Designing an antibody Fv against a 4Fe-4S dicluster domain protein

The target is a 4Fe-4S dicluster domain protein from Malacoplasma: MKTEERLLAVTDQNKCEGCKMCINVCPTNSIRIVNNKSIIDDTCIACGACVNICPKEAIDLKMVITKIDE

The starting Fv, numbered sequentially along its heavy (H:) and light (L:) chains, is: VH: EVQLVESGGGLVQPGGSLRLSCATSGYTYEYYNLHWMRQAPGKGLEWVAGITYAGSYASYADSVKGRFTISVDKSKNTLYLQMNSLRAEDTAVYYCARYNYGRRSRKGPRKMVWGQGTLVTVSS VL: DIQMTQSPSSLSASVGDRVTITCRASQDIYDYLNWYQQKPGKAPKLLIYYASTLQSGVPSRFSGSGSGTDYTLTISSLQPEDFATYYCQQAVKYPTTFGAGTKVEIK

Backbone model:
Amino acid sequence: MKTEERLLAVTDQNKCEGCKMCINVCPTNSIRIVNNKSIIDDTCIACGACVNICPKEAIDLKMVITKIDE
Amino acid sequence: EVQLVESGGGLVQPGGSLRLSCATSGYTYEYYNLHWMRQAPGKGLEWVAGITYAGSYASYADSVKGRFTISVDKSKNTLYLQMNSLRAEDTAVYYCARYNYGRRSRKGPRKMVWGQGTLVTVSS
Amino acid sequence: DIQMTQSPSSLSASVGDRVTITCRASQDIYDYLNWYQQKPGKAPKLLIYYASTLQSGVPSRFSGSGSGTDYTLTISSLQPEDFATYYCQQAVKYPTTFGAGTKVEIK
Repeated sequence: MKTEERLLAVTDQNKCEGCKMCINVCPTNSIRIVNNKSIIDDTCIACGACVNICPKEAIDLKMVITKIDE
Repeated sequence: EVQLVESGGGLVQPGGSLRLSCATSGYTYEYYNLHWMRQAPGKGLEWVAGITYAGSYASYADSVKGRFTISVDKSKNTLYLQMNSLRAEDTAVYYCARYNYGRRSRKGPRKMVWGQGTLVTVSS
Repeated sequence: DIQMTQSPSSLSASVGDRVTITCRASQDIYDYLNWYQQKPGKAPKLLIYYASTLQSGVPSRFSGSGSGTDYTLTISSLQPEDFATYYCQQAVKYPTTFGAGTKVEIK
């Protein structure tokens, strides 16, 4: 199993209230709502649009560890 | 203060290649997008290419896809645009631009910082 | 991509006139709308960002308004130095996109 560090948008589950504005501005459709909270998957391109739009300031770009398919 | 300085423009024949450079200074954030814009003589502003600095995702306007390559050298704080297979319609002033991230409630503006531009002329 | 439809494409006006320029986005852009002024041979100059916030050093005769998909730049009393081309730009969704421009000419 191999891993890599990637910059992705990550939602603070405690701050997010499920308003869905981030979905409307995501150019890669990387965001879905699960249990009234936004979740960003690894197709995110780290453009920052969702960070800018979130009214609760719940989303930041963070370095995360992801699995590499091989 | 963020400053952007383009260079590398010039006269080139159709089918030729040219590499534009954009030196950036005053860099304080890891979370920003870098862009190339252009403006043909007497025409409006057109987005050409963009790259997410930390994520290295590149994207292109359909009119340049497959011919232009955007890249960043973080060690030199320099943005590049490699332009291949140039056509007369690529004649334009090319600008680099930087976009600072911010939260909705932050002070700092959601504004783009522009360079001064460099002219590319593609003609026989 | 978000399409920006700017109107009119050109207008003629006299010094002292009130000028309005409109910009429509193909989807909600949440006030992430910038206005630029450009004179021949010069880079675009930022006038307004976030729909209505005046950039430092820009005269108060310039103002921005609107929300959702419809935005307006207003020059309350046109001055000789305001004859230029004006562009709107959405700054909400990657990649950023521009209106086609409005040329303001002397009558």

All structures and outcomes here come from a predictive model rather than measurement, and real binding may differ.

Design 1 makes two mutations in the starting Fv, L:Y30T and L:Y94E. In CDR-L1, L:Y30 lies against the target's M21, V25 and I53 and hydrogen bonds to N24 (target residues carry no prefix). In CDR-L3, L:Y94 rests on I45 and C47. The modelled interface deteriorates sharply, and the starting Fv remains the parent, the best design so far. The variant cannot be placed reliably on the target, so its contacts are unknown. Threonine has much less surface than tyrosine, and glutamate brings a charge to a nonpolar patch. Either or both could be responsible.

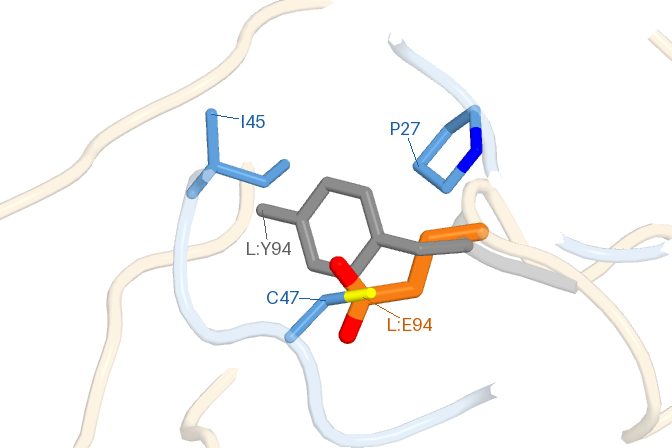
L:Y94E near target P27, I45 and C47, with the variant laid onto the parent's pose, the old side chain in gray, the new one in orange and target residues in blue. Only one of the repeated predictions is pictured each time, with dashes for its possible hydrogen bonds; only those that persist from model to model count as bonds in the text.

Design 2 tests H:R103H in CDR-H3. The arginine forms salt bridges with E57 and D60 and hydrogen bonds to the E57 backbone, but it also sits near the positive charge of K15. The modelled interface is essentially unchanged, and the parent stays. Histidine only grazes V51, while H:T52 gains contact with I45 and L:K93 loses P27. Relief from repulsion by K15 may offset the loss of the salt bridges.

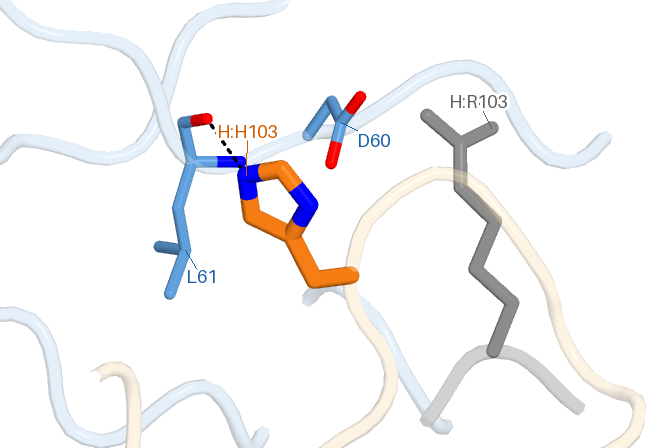
H:R103H beside target D60 and L61, with the parent laid onto the new pose.

Design 3 combines H:G55I with L:Y30V. The glycine, in CDR-H2, has no lasting contact with the target, whereas the tyrosine covers M21, V25 and I53 and bonds to N24. Together the mutations leave the modelled interface about where it was, and neither is kept. H:I55 reaches L7, I45 and A46, although H:Y31 loses L7. L:V30 retains M21 and I53 but gives up V25 and N24. A gain in one loop may cancel a loss in the other, or both mutations may matter little.

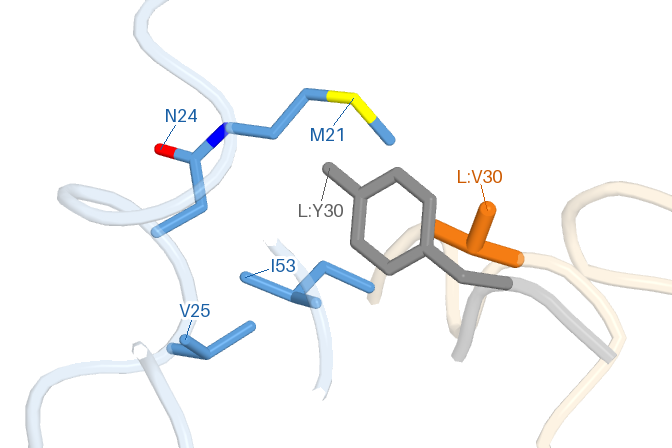
L:Y30V with target M21, N24, V25 and I53.

Design 4 changes the same non-contacting glycine on its own, with H:G55Q. The modelled interface improves, and this design becomes the parent. The glutamine makes no consistent contact in this model either, and the only gain is a distant hydrogen bond from L:Y32 to N52. Replacing a flexible glycine might steady CDR-H2, but the contacts do not explain the result.

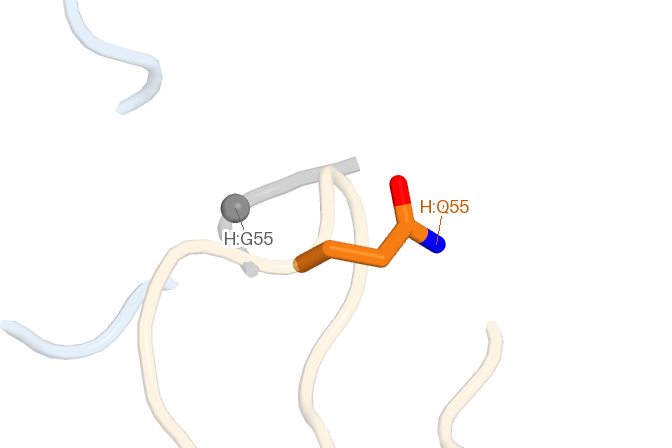
H:G55Q, with the parent laid onto the new pose and no target residue near enough to draw.

Design 5 removes the hydroxyl from two tyrosines through H:Y101F and L:Y32F. H:Y101, in CDR-H3, lies over C47, G48, A49 and N52. L:Y32, in CDR-L1, contacts N52 and I53 and hydrogen bonds to N52. The result is an improved modelled interface, and both mutations pass into the new parent.

H:F101 keeps C47 and G48 and trades A49 and N52 for L61, while L:F32 stays against N52 and I53. N52 now hydrogen bonds to H:Y99 and the backbone of H:G102. H:T52 also gains A46, and H:R103 loses its bond to the E57 backbone. Plain rings may suit these largely nonpolar surfaces while leaving N52 free for other partners, though neither mutation can be credited separately.

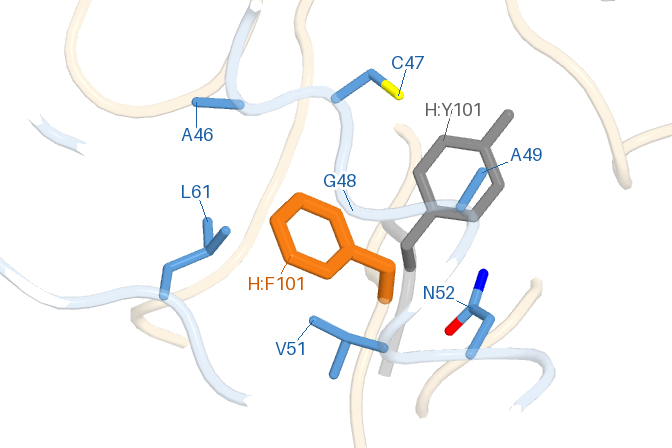
H:Y101F among target residues including C47, G48, A49, N52 and L61.

Design 6 introduces H:Y53G, removing a CDR-H2 ring that touches L7 and L61. Little changes in the quality of the modelled interface, and the parent is retained. Glycine comes only marginally into contact with L7, I45 and A46, and neighbouring H:T52 loses its side-chain contact with I45 and A46. The ring appears dispensable, a reminder that a large side chain can touch the target without contributing much.

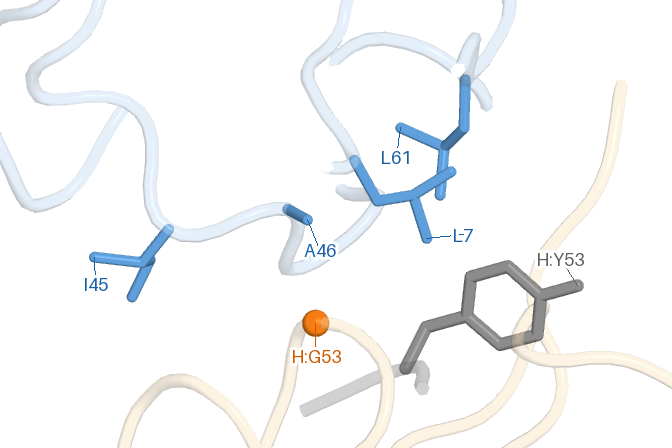
H:Y53G with target L7, I45, A46 and L61.

Design 7 carries H:R103V. In this parent the arginine lies along E57 and forms a salt bridge with D60, still close to K15. The modelled interface deteriorates, so valine is not adopted. It only brushes D60, and the adjacent H:R104 loses its contact with P55 and its hydrogen bonds to I53 and E57. Histidine gave up the salt bridges without a net cost in an earlier parent, so charge alone is an unlikely explanation. Valine branches close to the backbone and may distort the loop that positions H:R104.

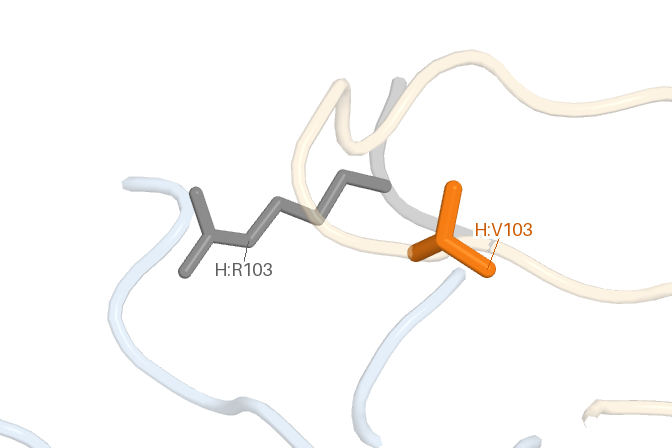
H:R103V, with the parent laid onto the new pose and no target residue within drawing range.

Design 8 pairs H:Y31R with L:Y94M. By now H:Y31, in CDR-H1, makes no regular contact with the target, while L:Y94 touches P27 and C47. With these substitutions the modelled interface improves, and the design takes over as parent.

H:R31 forms a salt bridge with D60, lies against L61 and hydrogen bonds to its backbone. L:M94 has only slight contact with P27 and C47. Elsewhere H:Q55 gains L8, H:R103 gives up its salt bridge with D60, and L:Q27 loses a bond to the N24 backbone. Arginine's long stem and charged tip are a plausible match for a leucine next to an aspartate, but its effect cannot be separated from that of the methionine.

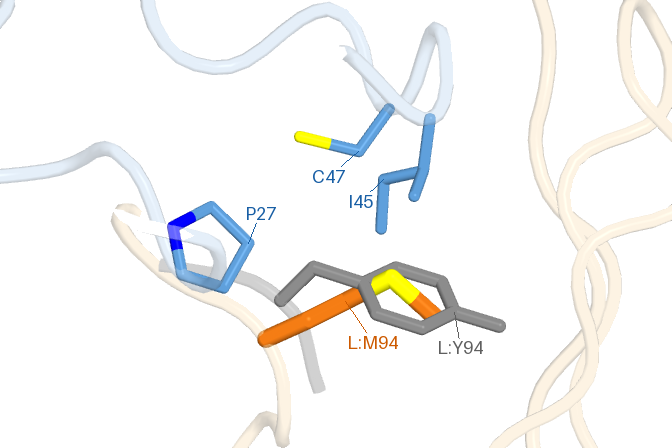
L:Y94M with target P27, I45 and C47.

Design 9 alters CDR-H3 with H:G102K and H:S105N. The glycine backbone hydrogen bonds to N52, and the serine bonds to E57 through both its backbone and its side chain. The modelled interface deteriorates, and both mutations are dropped. H:K102 preserves the bond to N52, and H:N105 bonds to E57 and the P55 backbone. H:Q55 and L:Q27 gain hydrogen bonds too. However, the backbone bonds from positions H:104 and H:105 to E57 disappear, H:R110 leaves N52, and H:Q55 leaves L8. The larger side chains may disturb the fit of the loop in a way that new bonds do not repay.

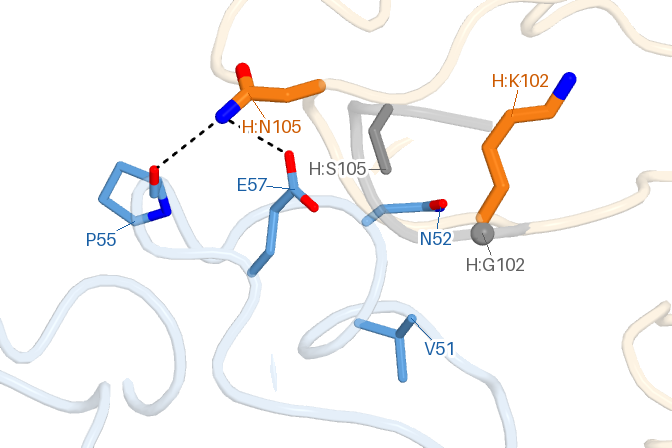
H:G102K and H:S105N with target V51, N52, P55 and E57.

Design 10 makes the single mutation L:F32L, replacing the ring that rests on N52 and I53. The modelled interface holds roughly steady, and phenylalanine stays in the parent. Leucine makes only glancing contact with the same residues, H:Q55 loses L8, and H:R104 loses its backbone bond to E57. The position seems to tolerate a smaller nonpolar side chain, so the ring is probably not essential.

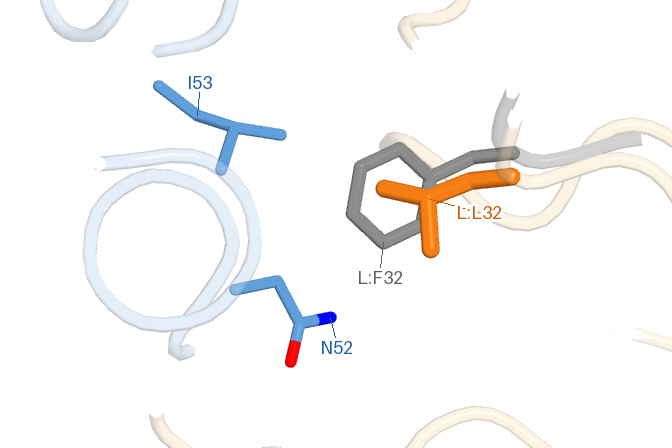
L:F32L with target N52 and I53.

Design 11 has only H:G102S, at the glycine whose backbone bonds to N52. Here the modelled interface deteriorates greatly, and the parent stands. Serine keeps that bond, but the Fv shifts on the target. H:Y99 loses its hydrogen bond to N52, H:R31 loses its bond to the L61 backbone, and H:Q55 loses L8. Such a large effect from so small a side chain suggests that the loop needs glycine's compactness or its unusual range of backbone angles. The same need could have contributed to the result with lysine in design 9.

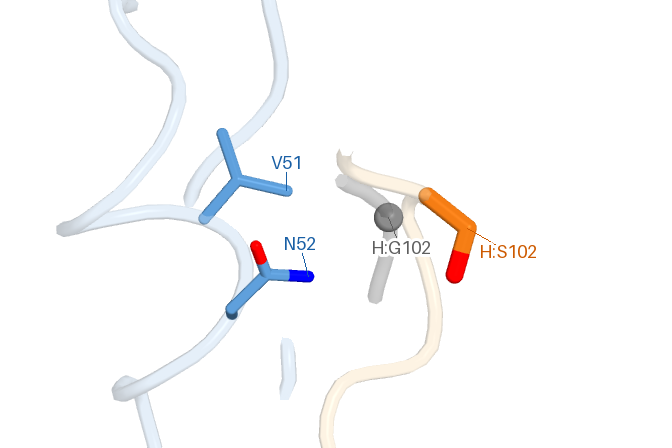
H:G102S with target V51 and N52.

Design 12 introduces H:R103E and L:F32K. The arginine lies against E57 and near K15, and the phenylalanine covers N52 and I53. A severe deterioration of the modelled interface follows, and neither mutation is carried forward. H:E103 sits close to the like-charged D60, while H:R104 now approaches K15. L:K32 touches N52 and bonds to its backbone but loses I53. Contacts of H:T52, H:Q55 and H:F101 also fall away. Charge repulsion and the loss of nonpolar cover on I53 are both plausible causes.

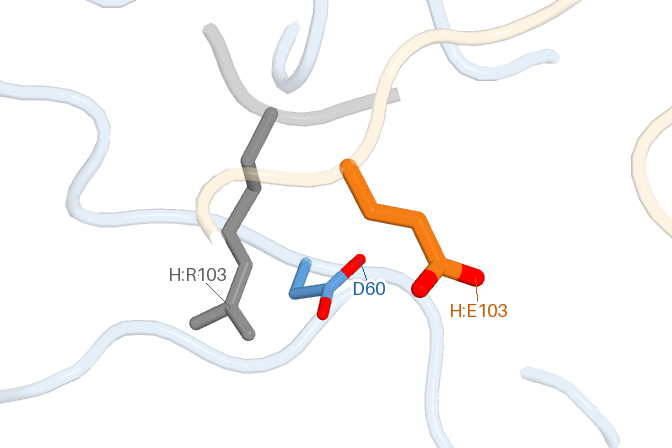
H:R103E near target D60, with the parent laid onto the new pose.

Design 13 combines H:N33Y and H:F101Q. H:N33, in CDR-H1, touches C47 and hydrogen bonds to its backbone, while H:F101 spans C47, G48, V51 and L61. The modelled interface deteriorates drastically, leaving the parent in place. No dependable binding arrangement emerges from which to read contacts. Tyrosine may be too bulky for the asparagine's place, and glutamine is a polar substitute for a ring on a nonpolar surface. Both mutations affect the fit around C47, and their effects cannot be told apart.

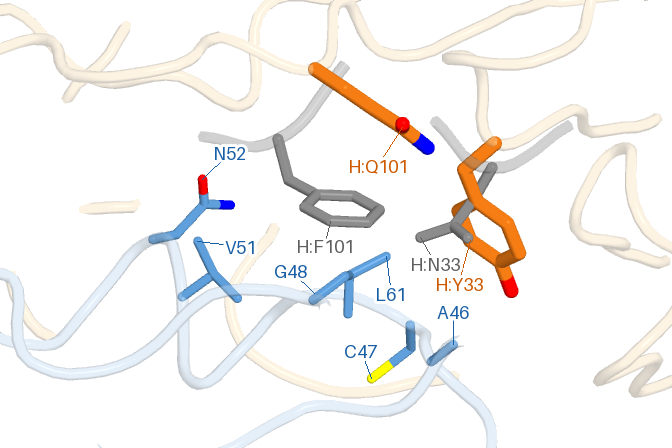
H:N33Y and H:F101Q around target C47, G48, V51 and L61, with the variant laid onto the parent's pose.

Design 14 tests H:Y99F with H:R103T, both in CDR-H3. The tyrosine hydrogen bonds to N52, and the arginine rests on E57 near K15. This pair makes the modelled interface deteriorate markedly and is set aside. Without the hydroxyl, H:F99 has no persistent contact, and H:T103 only skims V51 and N52. H:Y53 gains L7, but H:Q55 loses L8 and its hydrogen bonds to R6 and the L7 backbone. Unlike the hydroxyls removed in design 5, this one may be needed. Threonine, however, is branched like the unfavorable valine and could also account for the decline.

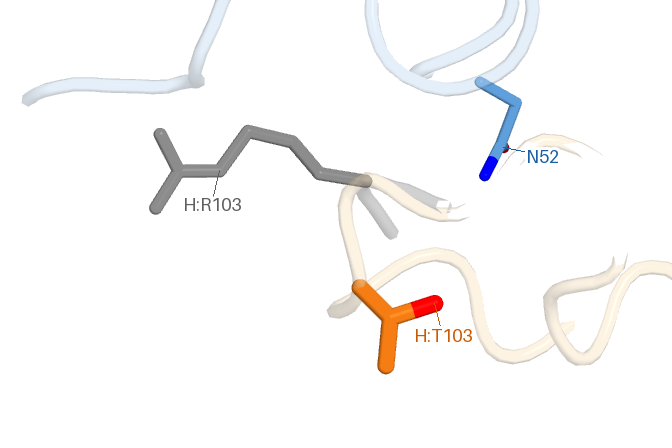
H:R103T near target N52, with the parent laid onto the new pose.

Design 15 joins H:G102F to L:Y30N. The glycine supplies its backbone bond to N52, and the tyrosine covers M21, V25 and I53 while bonding to N24. The modelled interface deteriorates by a wide margin, and the parent is kept. H:F102 still bonds to N52, but H:Y99 no longer does, as happened with serine. H:R31 and H:Q55 lose their nonpolar contacts with L61 and L8. L:N30 retains only I53, although L:Q27 regains its bond to N24. Replacing the glycine could be enough to explain the result, so the cost of losing the tyrosine is uncertain.

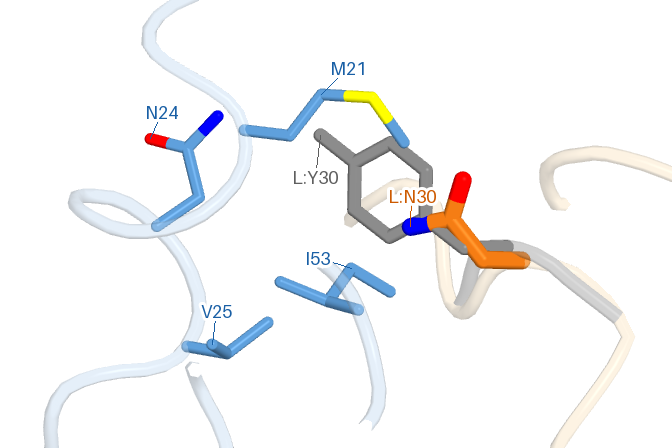
L:Y30N with target M21, N24, V25 and I53.

The best overall is design 8, which carries H:Y31R, H:G55Q, H:Y101F, L:Y32F and L:Y94M. Its modelled interface is greatly improved over the start, although confidence in that interface is only moderate.

Its sequence is: VH: EVQLVESGGGLVQPGGSLRLSCATSGYTYERYNLHWMRQAPGKGLEWVAGITYAQSYASYADSVKGRFTISVDKSKNTLYLQMNSLRAEDTAVYYCARYNFGRRSRKGPRKMVWGQGTLVTVSS VL: DIQMTQSPSSLSASVGDRVTITCRASQDIYDFLNWYQQKPGKAPKLLIYYASTLQSGVPSRFSGSGSGTDYTLTISSLQPEDFATYYCQQAVKMPTTFGAGTKVEIK

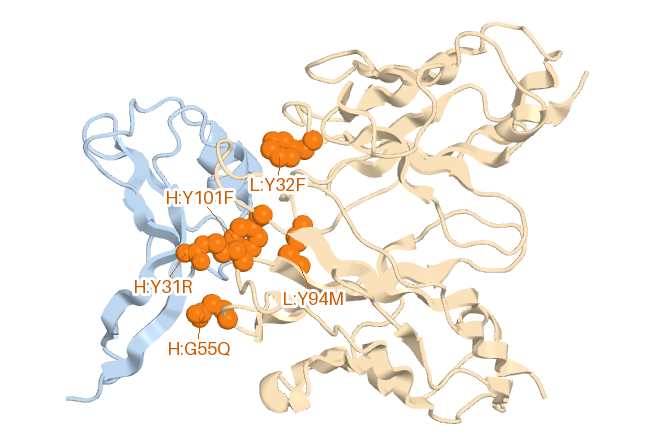
The final complex, with the target in pale blue, the Fv in pale orange and side chains that differ from the start as orange spheres.

The predictions favor a binder that covers the target's nonpolar patches and supplies hydrogen bonds to the backbone beside them. Around I45 to G48, H:N33 and H:T52 provide compact polar side chains that bond to the backbone, while H:F101 lays a nonpolar ring across C47, G48, V51 and L61. Arginine at H:31 suits D60 and L61, and glutamine at H:55 reaches R6, L7 and L8 in the final model. On the light chain, L:Y30 covers M21, V25 and I53, although valine was tolerated alongside H:G55I. L:32 accepts phenylalanine or leucine against N52 and I53, and L:94 accommodates methionine.

The shape of CDR-H3 appears especially important. The predictions favor glycine at H:102 and the tyrosine at H:99, both bonding to N52, with H:R104 and H:S105 holding the stretch from I53 to E57. Arginine or histidine serves at H:103. The clearest things to avoid are a side chain at H:102 and valine at H:103. Evidence from paired mutations also argues, less firmly, against threonine or glutamate at H:103, bulk at H:33, a polar residue at H:101, and charge at L:32 or L:94.